# Mutations in a minibinder against a Bacillales DUF1871 protein

The target, a DUF1871 domain-containing protein from Bacillales: MKHFQIVKEVIDDWDPKQFLHYTPDDEYDPEIRLIVDLLPTATSVEKLAVVIHEVFVKMFSIDEVYSINNCYPSALKIWDKINNS

The starting minibinder, 79 residues long: SLAGYSPEDQAEFAILEYRYERAVKHAQYKLDFTVKQLRKAGAPQSDFEAAEREHIQALIEAKNQYVYEVEEKVRRRNQ

Co-folded model of the target and the binder:
Amino acid sequence: MKHFQIVKEVIDDWDPKQFLHYTPDDEYDPEIRLIVDLLPTATSVEKLAVVIHEVFVKMFSIDEVYSINNCYPSALKIWDKINNS
Amino acid sequence: SLAGYSPEDQAEFAILEYRYERAVKHAQYKLDFTVKQLRKAGAPQSDFEAAEREHIQALIEAKNQYVYEVEEKVRRRNQ
């Protein structure tokens, strides 16, 4: 099973910046790729939530902040899909 | 080259440029979407002109944010 497609499904559905209705379908793919590259370091759901948060903080302007708690539901979905397949 | 800047600092400046270029690209995506919706609605020309003014403002804000972030990074490195 391809981790990229799992992460993409969850991140695009979440659409945290709420811009997919006017951007190309692959607009989050840079963030998704970084998350996938960091998956080996995410040894718990909590660490995966931190990974997702840090990627989005890095890739968007410094004034666009959302909490690790906002990332947790997506982290849980990704974790379940990767570990239950 | 950038005297006094480490490879890590250079990478951080590169991400600021990336964010700016992305903001400019997103402003264009949003304008294109808005124009499409205005055309579907049969909107008057004044609405299209307003959309163009909002686009210009978004480009100004993207540039101002980029300049602000670069200047803040330089200031923090000098402290």
């Amino acid at each position: 099973m391809k981790h990229f497609q799992i992460v993409k499904e969850v991140i695009d559905d979440w659409d945290p910046k709420q811009f997919l209705h006017y951007t190309p379908d692959d607009e989050y793919d840079p963030e998704i790729r970084l998350i996938v590259d960091l998956l080996p370091t995410a040894t718990s759901v909590e660490k995966l939530a931190v990974v997702i948060h840090e990627v989005f903080v890095k890739m968007f302007s410094i004034d666009e902040v959302y909490s690790i708690n906002n990332c947790y539901p997506s982290a849980l979905k990704i974790w379940d899909k990767i570990n239950n397949s | 080259s950038l005297a006094g800047y480490s490879p890590e600092d250079q990478a951080e400046f590169a991400i600021l440029e990336y964010r700016y270029e992305r903001a400019v690209k997103h402003a264009q995506y949003k304008l294109d979407f808005t124009v499409k919706q205005l055309r579907k609605a049969g909107a008057p020309q004044s609405d299209f002109e307003a959309a163009e003014r909002e686009h210009i403002q978004a480009l100004i804000e993207a540039k101002n944010q980029y300049v602000y972030e670069v200047e803040e990074k330089v200031r923090r490195r000098n402290q």

The site on the target combines loop and helix. One loop presents Phe19, His21, Tyr22, Thr23 and Pro24, a surface rich in rings. Next to it, a helical stretch carries Pro30 and the acidic Glu27 and Glu31. The site is completed by helical Lys58, Met59 and Phe60, with Ser61 in the loop that follows.

The binder lays its first helix across this surface. Its Ile15, Tyr18 and Arg19 face the region around target Lys58, its Arg22 and His26 meet target Glu27, and its Tyr29, Lys30 and Phe33 gather around target Tyr22. All structures and binding outcomes here come from computation, not measurement.

## Mutant 1: F33Y

F33Y ranks better than the starting design and becomes the running best. Binder Phe33 rests against target His21 and Tyr22, and the tyrosine keeps the same partners. Its added hydroxyl has no modelled hydrogen bond to the target, and further along the helix binder Arg19 loses contact with target Phe60. A more polar ring may suit this end of the interface, but the contacts do not explain the gain.

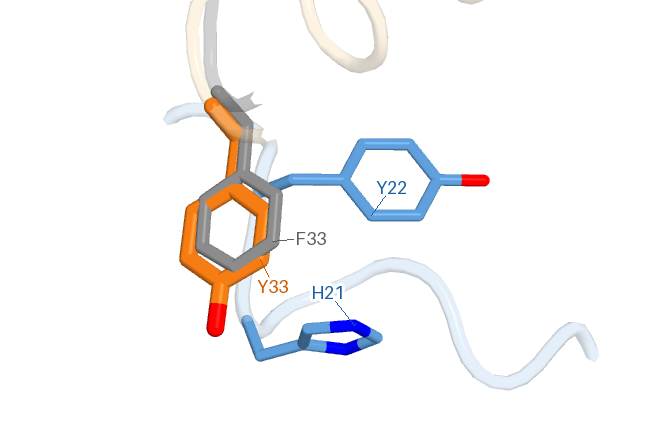
F33Y beside target His21 and Tyr22, with the old side chain in gray, the new one in orange and target residues in blue. Only one of the repeated predictions is pictured each time, with dashes for its possible hydrogen bonds; a bond that most other predictions lack is treated as absent in the text.

## Mutant 2: I15L

With I15L the ranking is essentially unchanged, and the running best keeps Ile15. Either side chain lies against target Lys58. The two are hydrophobic isomers that differ in where they branch, and both seem able to cover the hydrocarbon part of that lysine.

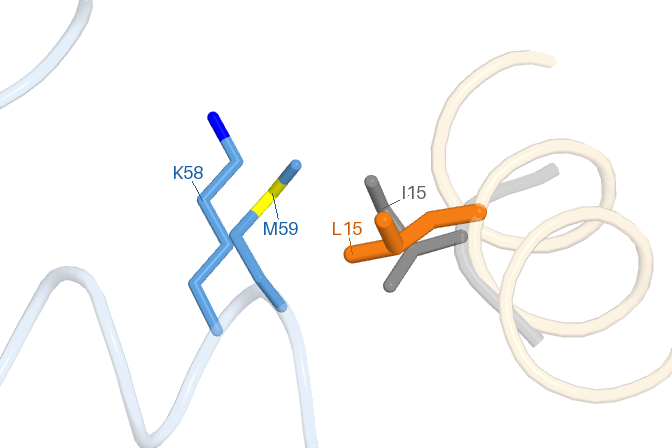
I15L with target Lys58 and Met59.

## Mutant 3: R19V

The predicted effect of R19V is strongly negative, so it is dropped. Binder Arg19 hydrogen-bonds to the backbone of target Val57 and Lys58 and leans on Ser61, whereas valine only touches target Met59. Backbone carbonyls near the end of a helix are often free to accept hydrogen bonds. The loss probably arises because valine is short and has no side-chain donor to offer them.

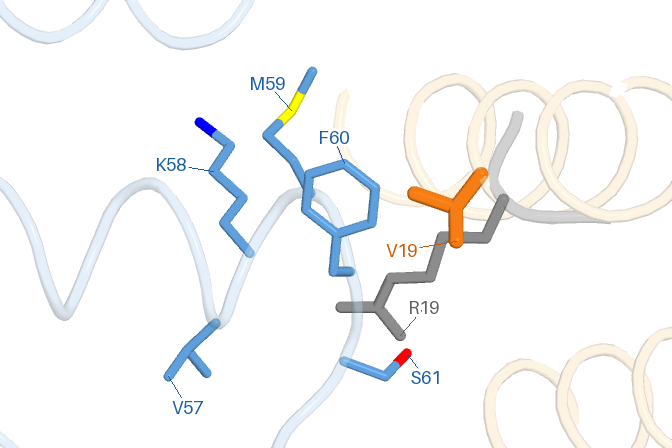
R19V with the target stretch from Val57 to Ser61.

## Mutant 4: I15L and H26R

Combining I15L with H26R gives a predicted gain, and both mutations are carried forward. Binder Leu15 now reaches target Met59 as well as Lys58. Binder His26 sits against target Phe19 and Glu27, with a hydrogen bond to the latter; arginine keeps those neighbors, adds target Thr23 and forms a salt bridge with Glu27. Nearby, binder Arg22 trades target Phe60 for Pro30, and binder Arg19 gives up its bond to the backbone of target Val57.

Since I15L alone is neutral in the same background, H26R is the likely source of the gain, although the two may cooperate. A flexible side chain may fit beside target Phe19 better than the histidine ring does.

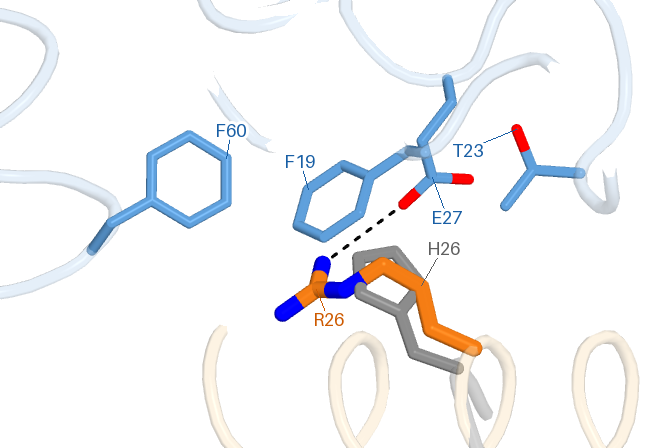
H26R among target Phe19, Thr23, Glu27 and Phe60.

## Mutant 5: R22E and E69D

R22E with E69D ranks far worse than the running best, and neither is kept. Beforehand, binder Arg22 forms salt bridges with target Glu27 and Glu31, bonds to the Glu27 backbone and lies against Pro30. Binder Glu69, on the second helix, hydrogen-bonds to target Ser61. The mutant cannot be placed reliably on the target, so its contacts are unknown. Repulsion between the new glutamate and the target's acids is plausible, but this pair does not separate the two mutations.

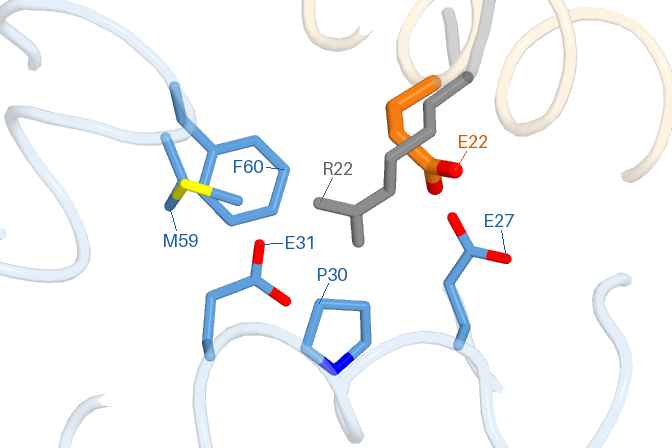
R22E, laid onto the earlier design's pose, near target Glu27, Pro30 and Glu31.

## Mutant 6: R19K

The modelled interaction gets stronger with R19K, which joins the running best. Like the arginine, binder Lys19 hydrogen-bonds to the backbone of target Lys58 and rests on Met59. It lacks the arginine's bond to target Ser61, which now pairs with binder Gln65, while binder Tyr18 eases away from target Met59. Lysine preserves a long, positively charged donor, and its smaller tip may be easier to accommodate here.

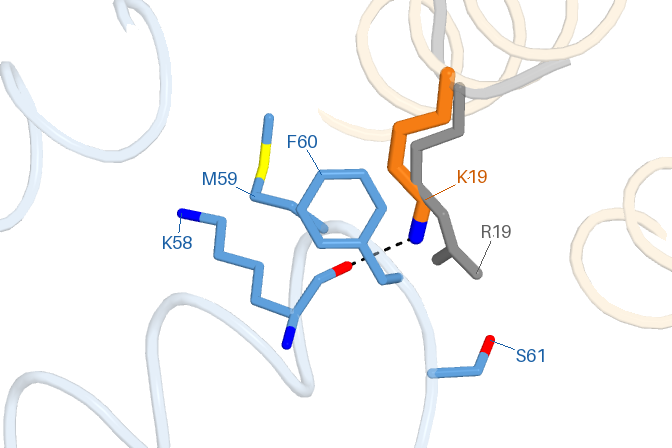
R19K with target Lys58, Met59, Phe60 and Ser61.

## Mutant 7: K30I

K30I brings a large predicted loss, and Lys30 stays. Both side chains contact target Tyr22, but in the mutant binder Tyr29 no longer does. A β-branched residue may disturb the arrangement around that ring where a flexible lysine can lie alongside it. The visible change is small for so large an effect, so the contacts explain it only in part.

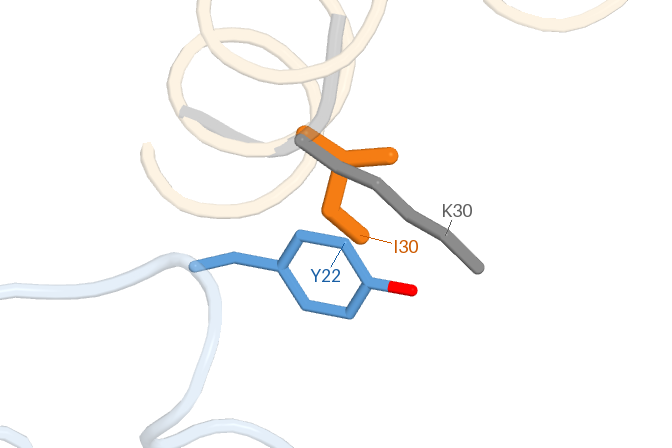
K30I next to target Tyr22.

## Mutant 8: Q65N

Q65N is computed to be about neutral, leaving the running best as it is. Binder Gln65 reaches from the second helix to hydrogen-bond with target Ser61. Asparagine, one methylene shorter, makes no lasting contact with the target, which suggests that this bond contributes little.

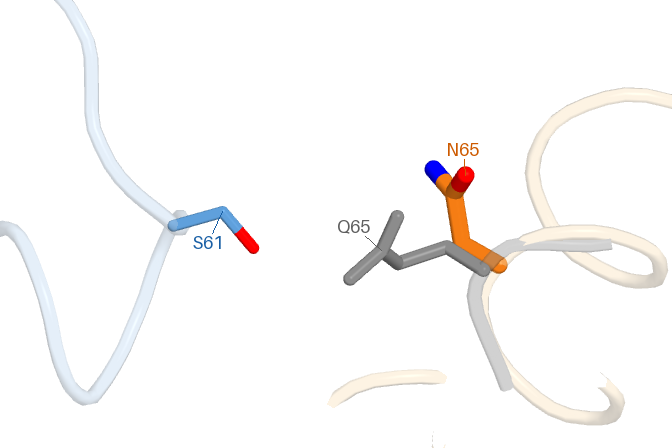
Q65N with target Ser61.

## Mutant 9: R22Q and Y29H

Together, R22Q and Y29H are computed to be highly unfavorable and are set aside. The first removes the charge with which binder Arg22 pairs with target Glu27 and Glu31. The second shrinks the ring that binder Tyr29 spreads over target Tyr22, Thr23 and Pro24. No dependable binding arrangement emerges for the mutant, and either mutation could be responsible.

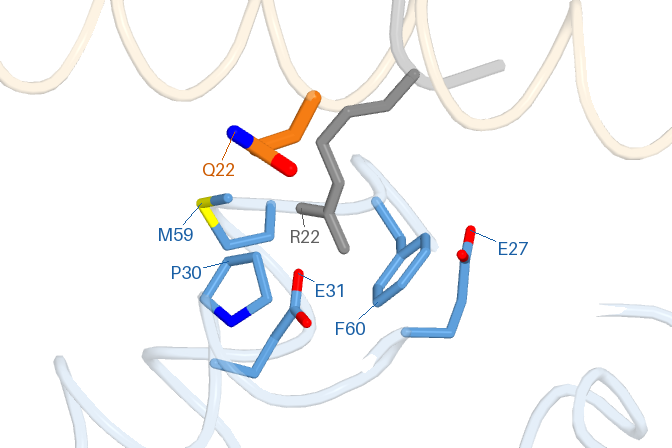
R22Q with target Glu27, Pro30, Glu31, Met59 and Phe60.

## Mutant 10: Y18I and Q65N

Y18I paired with Q65N ranks about level with the running best and is not adopted. Binder Tyr18 only grazes target Pro30 and Met59, and isoleucine finds no stable partner there. Binder Asn65 again lacks the bond to target Ser61. Both positions appear peripheral in this background.

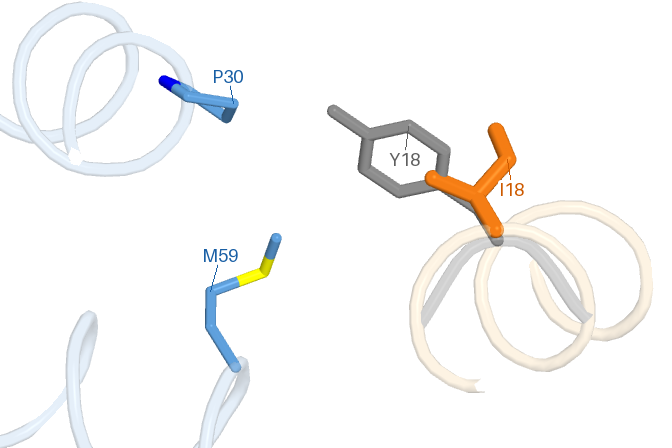
Y18I near target Pro30 and Met59.

## Mutant 11: R22Q

On its own, R22Q makes the modelled interaction much weaker, so Arg22 is retained. Glutamine merely brushes target Glu27, without the arginine's salt bridges, backbone hydrogen bond or contact with target Pro30. Binder Arg26 also loses target Thr23, and binder Gln65 loses target Ser61. A neutral polar side chain apparently cannot stand in for a long cation at this acidic patch, and this mutation could be enough to account for the poor ranking of mutant 9.

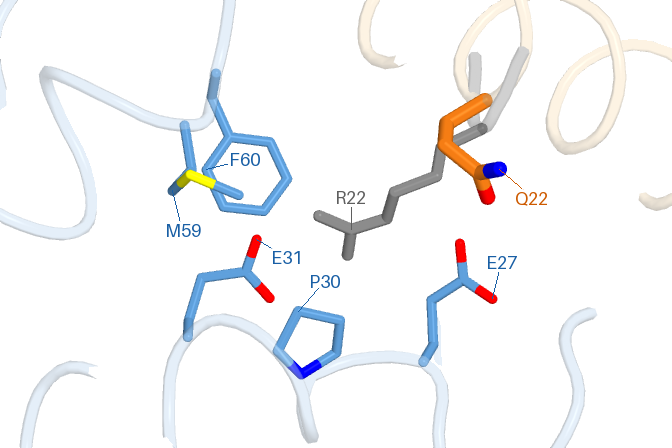
R22Q beside target Glu27, Pro30 and Glu31, with Met59 and Phe60 also drawn.

## Mutant 12: K19H and K30F

For K19H with K30F, the predicted effect is sharply negative, and both lysines remain. Binder His19 still touches target Met59 but misses the hydrogen bond to the Lys58 backbone. Binder Phe30 lies on target Tyr22, as the lysine does. Contacts from binder Leu15 to target Met59 and from binder Gln65 to target Ser61 also disappear. The missing backbone bond echoes R19V, but position 30 is sensitive too, so the loss cannot be assigned to either mutation.

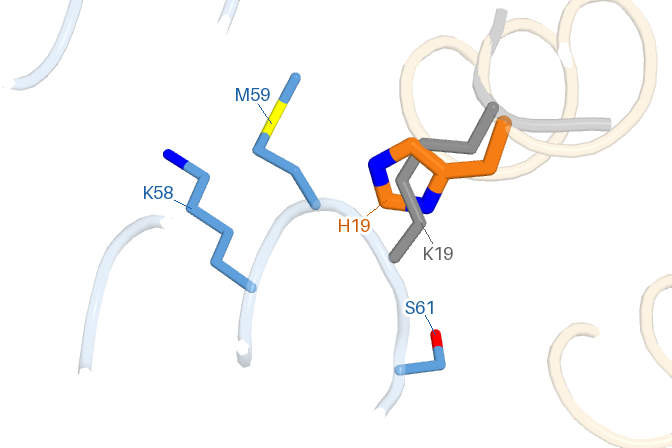
K19H with target Lys58, Met59 and Ser61.

## Mutant 13: Y29I

Y29I ranks worse and is not carried forward. Binder Tyr29 spans target Tyr22, Thr23 and Pro24, while isoleucine reaches only Tyr22. Aromatic rings often stack well against proline, and the broad face of tyrosine probably covers this loop in a way that a compact aliphatic group cannot.

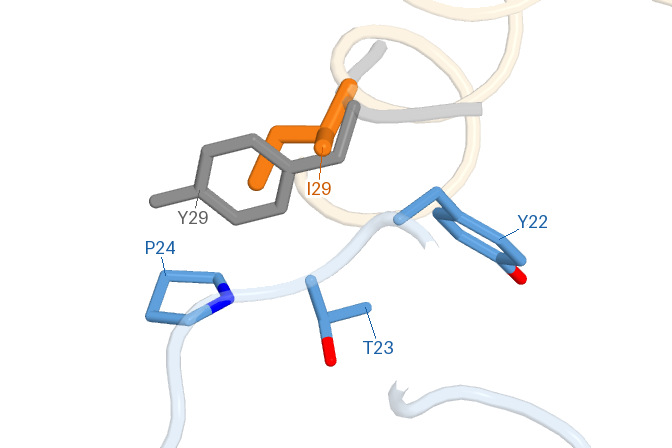
Y29I against target Tyr22, Thr23 and Pro24.

## Mutant 14: R22V

R22V produces a large predicted loss, and the running best stands. The salt bridges to target Glu27 and Glu31 vanish and the binder shifts, leaving its Val22 against target Val51 and Glu54. Binder Leu15, Arg26 and Gln65 lose their respective contacts with target Met59, Thr23 and Ser61. The movement suggests that Arg22 helps hold the whole helix in position.

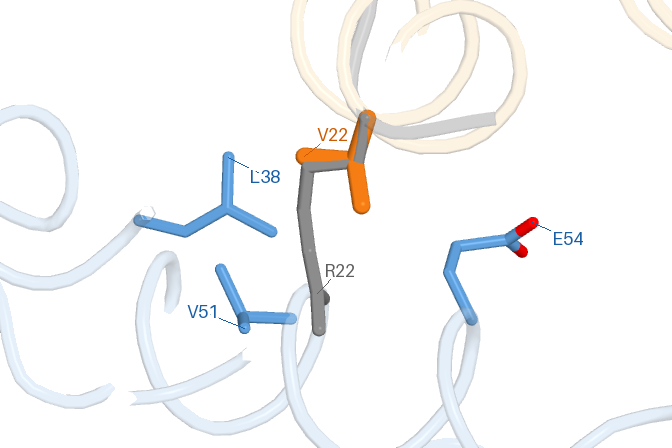
R22V, with the old binder laid onto the new pose, near target Leu38, Val51 and Glu54.

## Mutant 15: R26H and Y33F

R26H and Y33F, which restore two starting residues, are computed to be unfavorable, so Arg26 and Tyr33 stay. Binder His26 keeps target Phe19 and Glu27, with a hydrogen bond replacing the salt bridge, but does not reach Thr23 or Phe60. Binder Phe33 has the same partners as the tyrosine. Elsewhere, binder Arg22 leaves target Pro30 and binder Gln65 leaves target Ser61. The outcome agrees with mutants 1 and 4, without showing how much each reversal costs.

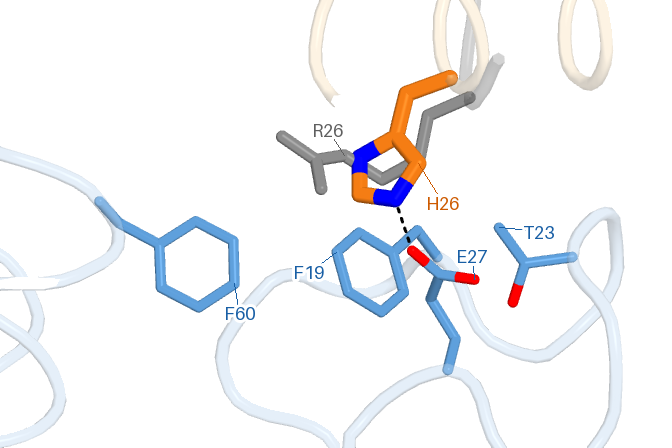
R26H with target Phe19, Thr23, Glu27 and Phe60.

## Mutant 16: R22S and R26F

The mutant carrying R22S and R26F ranks far worse and is discarded. Both binder arginines form salt bridges with target Glu27, and neither replacement is charged. The prediction settles on no trustworthy placement, so there are no new contacts to compare. Losing Arg22 could be sufficient, judging by the other substitutions there, and the effect of binder Phe26 itself remains unknown.

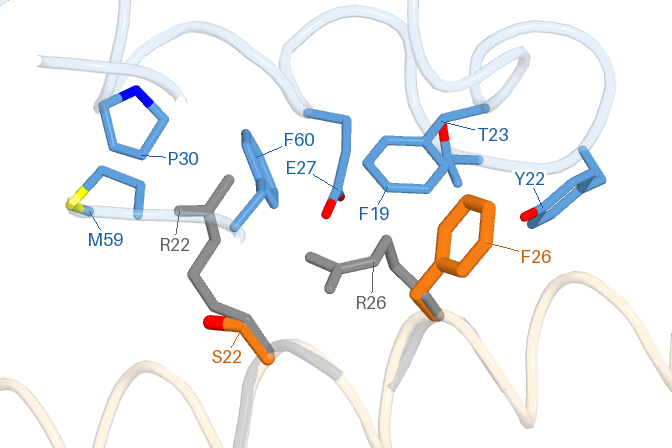
R26F and R22S, laid onto the earlier design's pose, with target residues including Phe19, Tyr22, Glu27 and Phe60.

## Mutant 17: R26L

R26L leaves the modelled interaction about as strong as before, and the running best keeps Arg26. Leucine sits against target Phe19 and Glu27 but gives up the salt bridge and the contacts with Thr23 and Phe60. Binder Tyr18 regains target Met59, while binder Arg22 loses target Pro30. The salt bridge from position 26 therefore looks dispensable. What arginine and leucine share, and histidine lacks, may be enough aliphatic surface to fit against target Phe19.

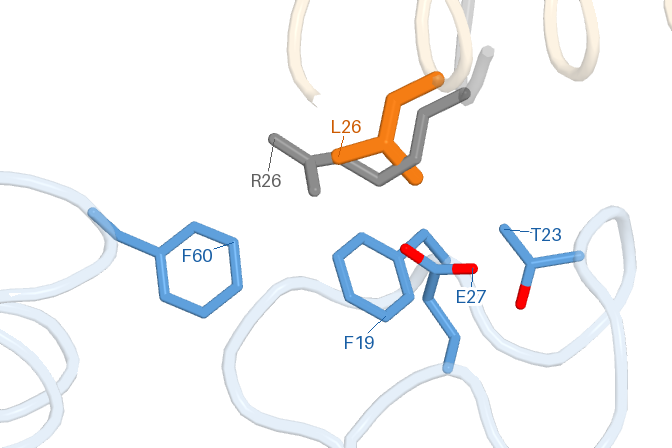
R26L among target Phe19, Thr23, Glu27 and Phe60.

## The design with I15L, R19K, H26R and F33Y

The best design overall is mutant 6, which ranks far better than the start and has a confidently predicted interface.

Its sequence: SLAGYSPEDQAEFALLEYKYERAVKRAQYKLDYTVKQLRKAGAPQSDFEAAEREHIQALIEAKNQYVYEVEEKVRRRNQ

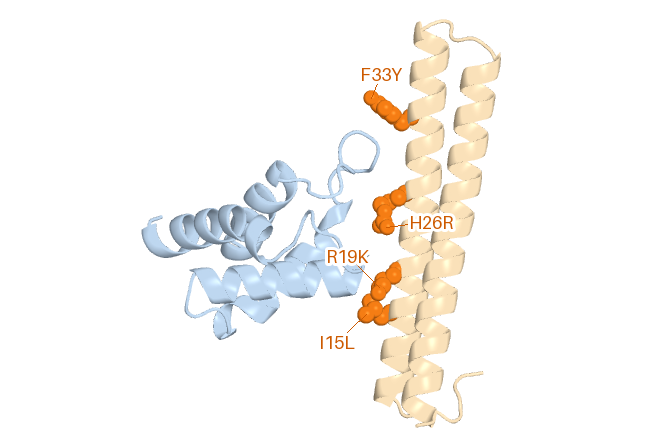
The whole final complex, with the target in pale blue, the binder in pale orange and the side chains changed by I15L, R19K, H26R and F33Y as orange spheres.

## What this target wants from a binder

The predictions favor a helix anchored by arginine at binder position 22, facing target Glu27 and Glu31. At position 19 they favor a long donor that reaches the backbone of target Lys58, with lysine ahead of arginine. At position 26, beside target Phe19, arginine and leucine do about equally well, and histidine appears less suitable.

Against the target loop from His21 to Pro24, the preferred binder residues are Tyr29, Lys30 and Tyr33, two broad rings with a flexible chain between them. There is more freedom at binder position 15, which accepts isoleucine or leucine, and the substitutions tried at 18 and 65 make little predicted difference.

The predictions argue against neutral or acidic replacements for binder Arg22, and against the β-branched residues tried at 19, 29 and 30. At those positions, they favor keeping the long charged chains and the aromatic ring over a compact hydrophobic side chain.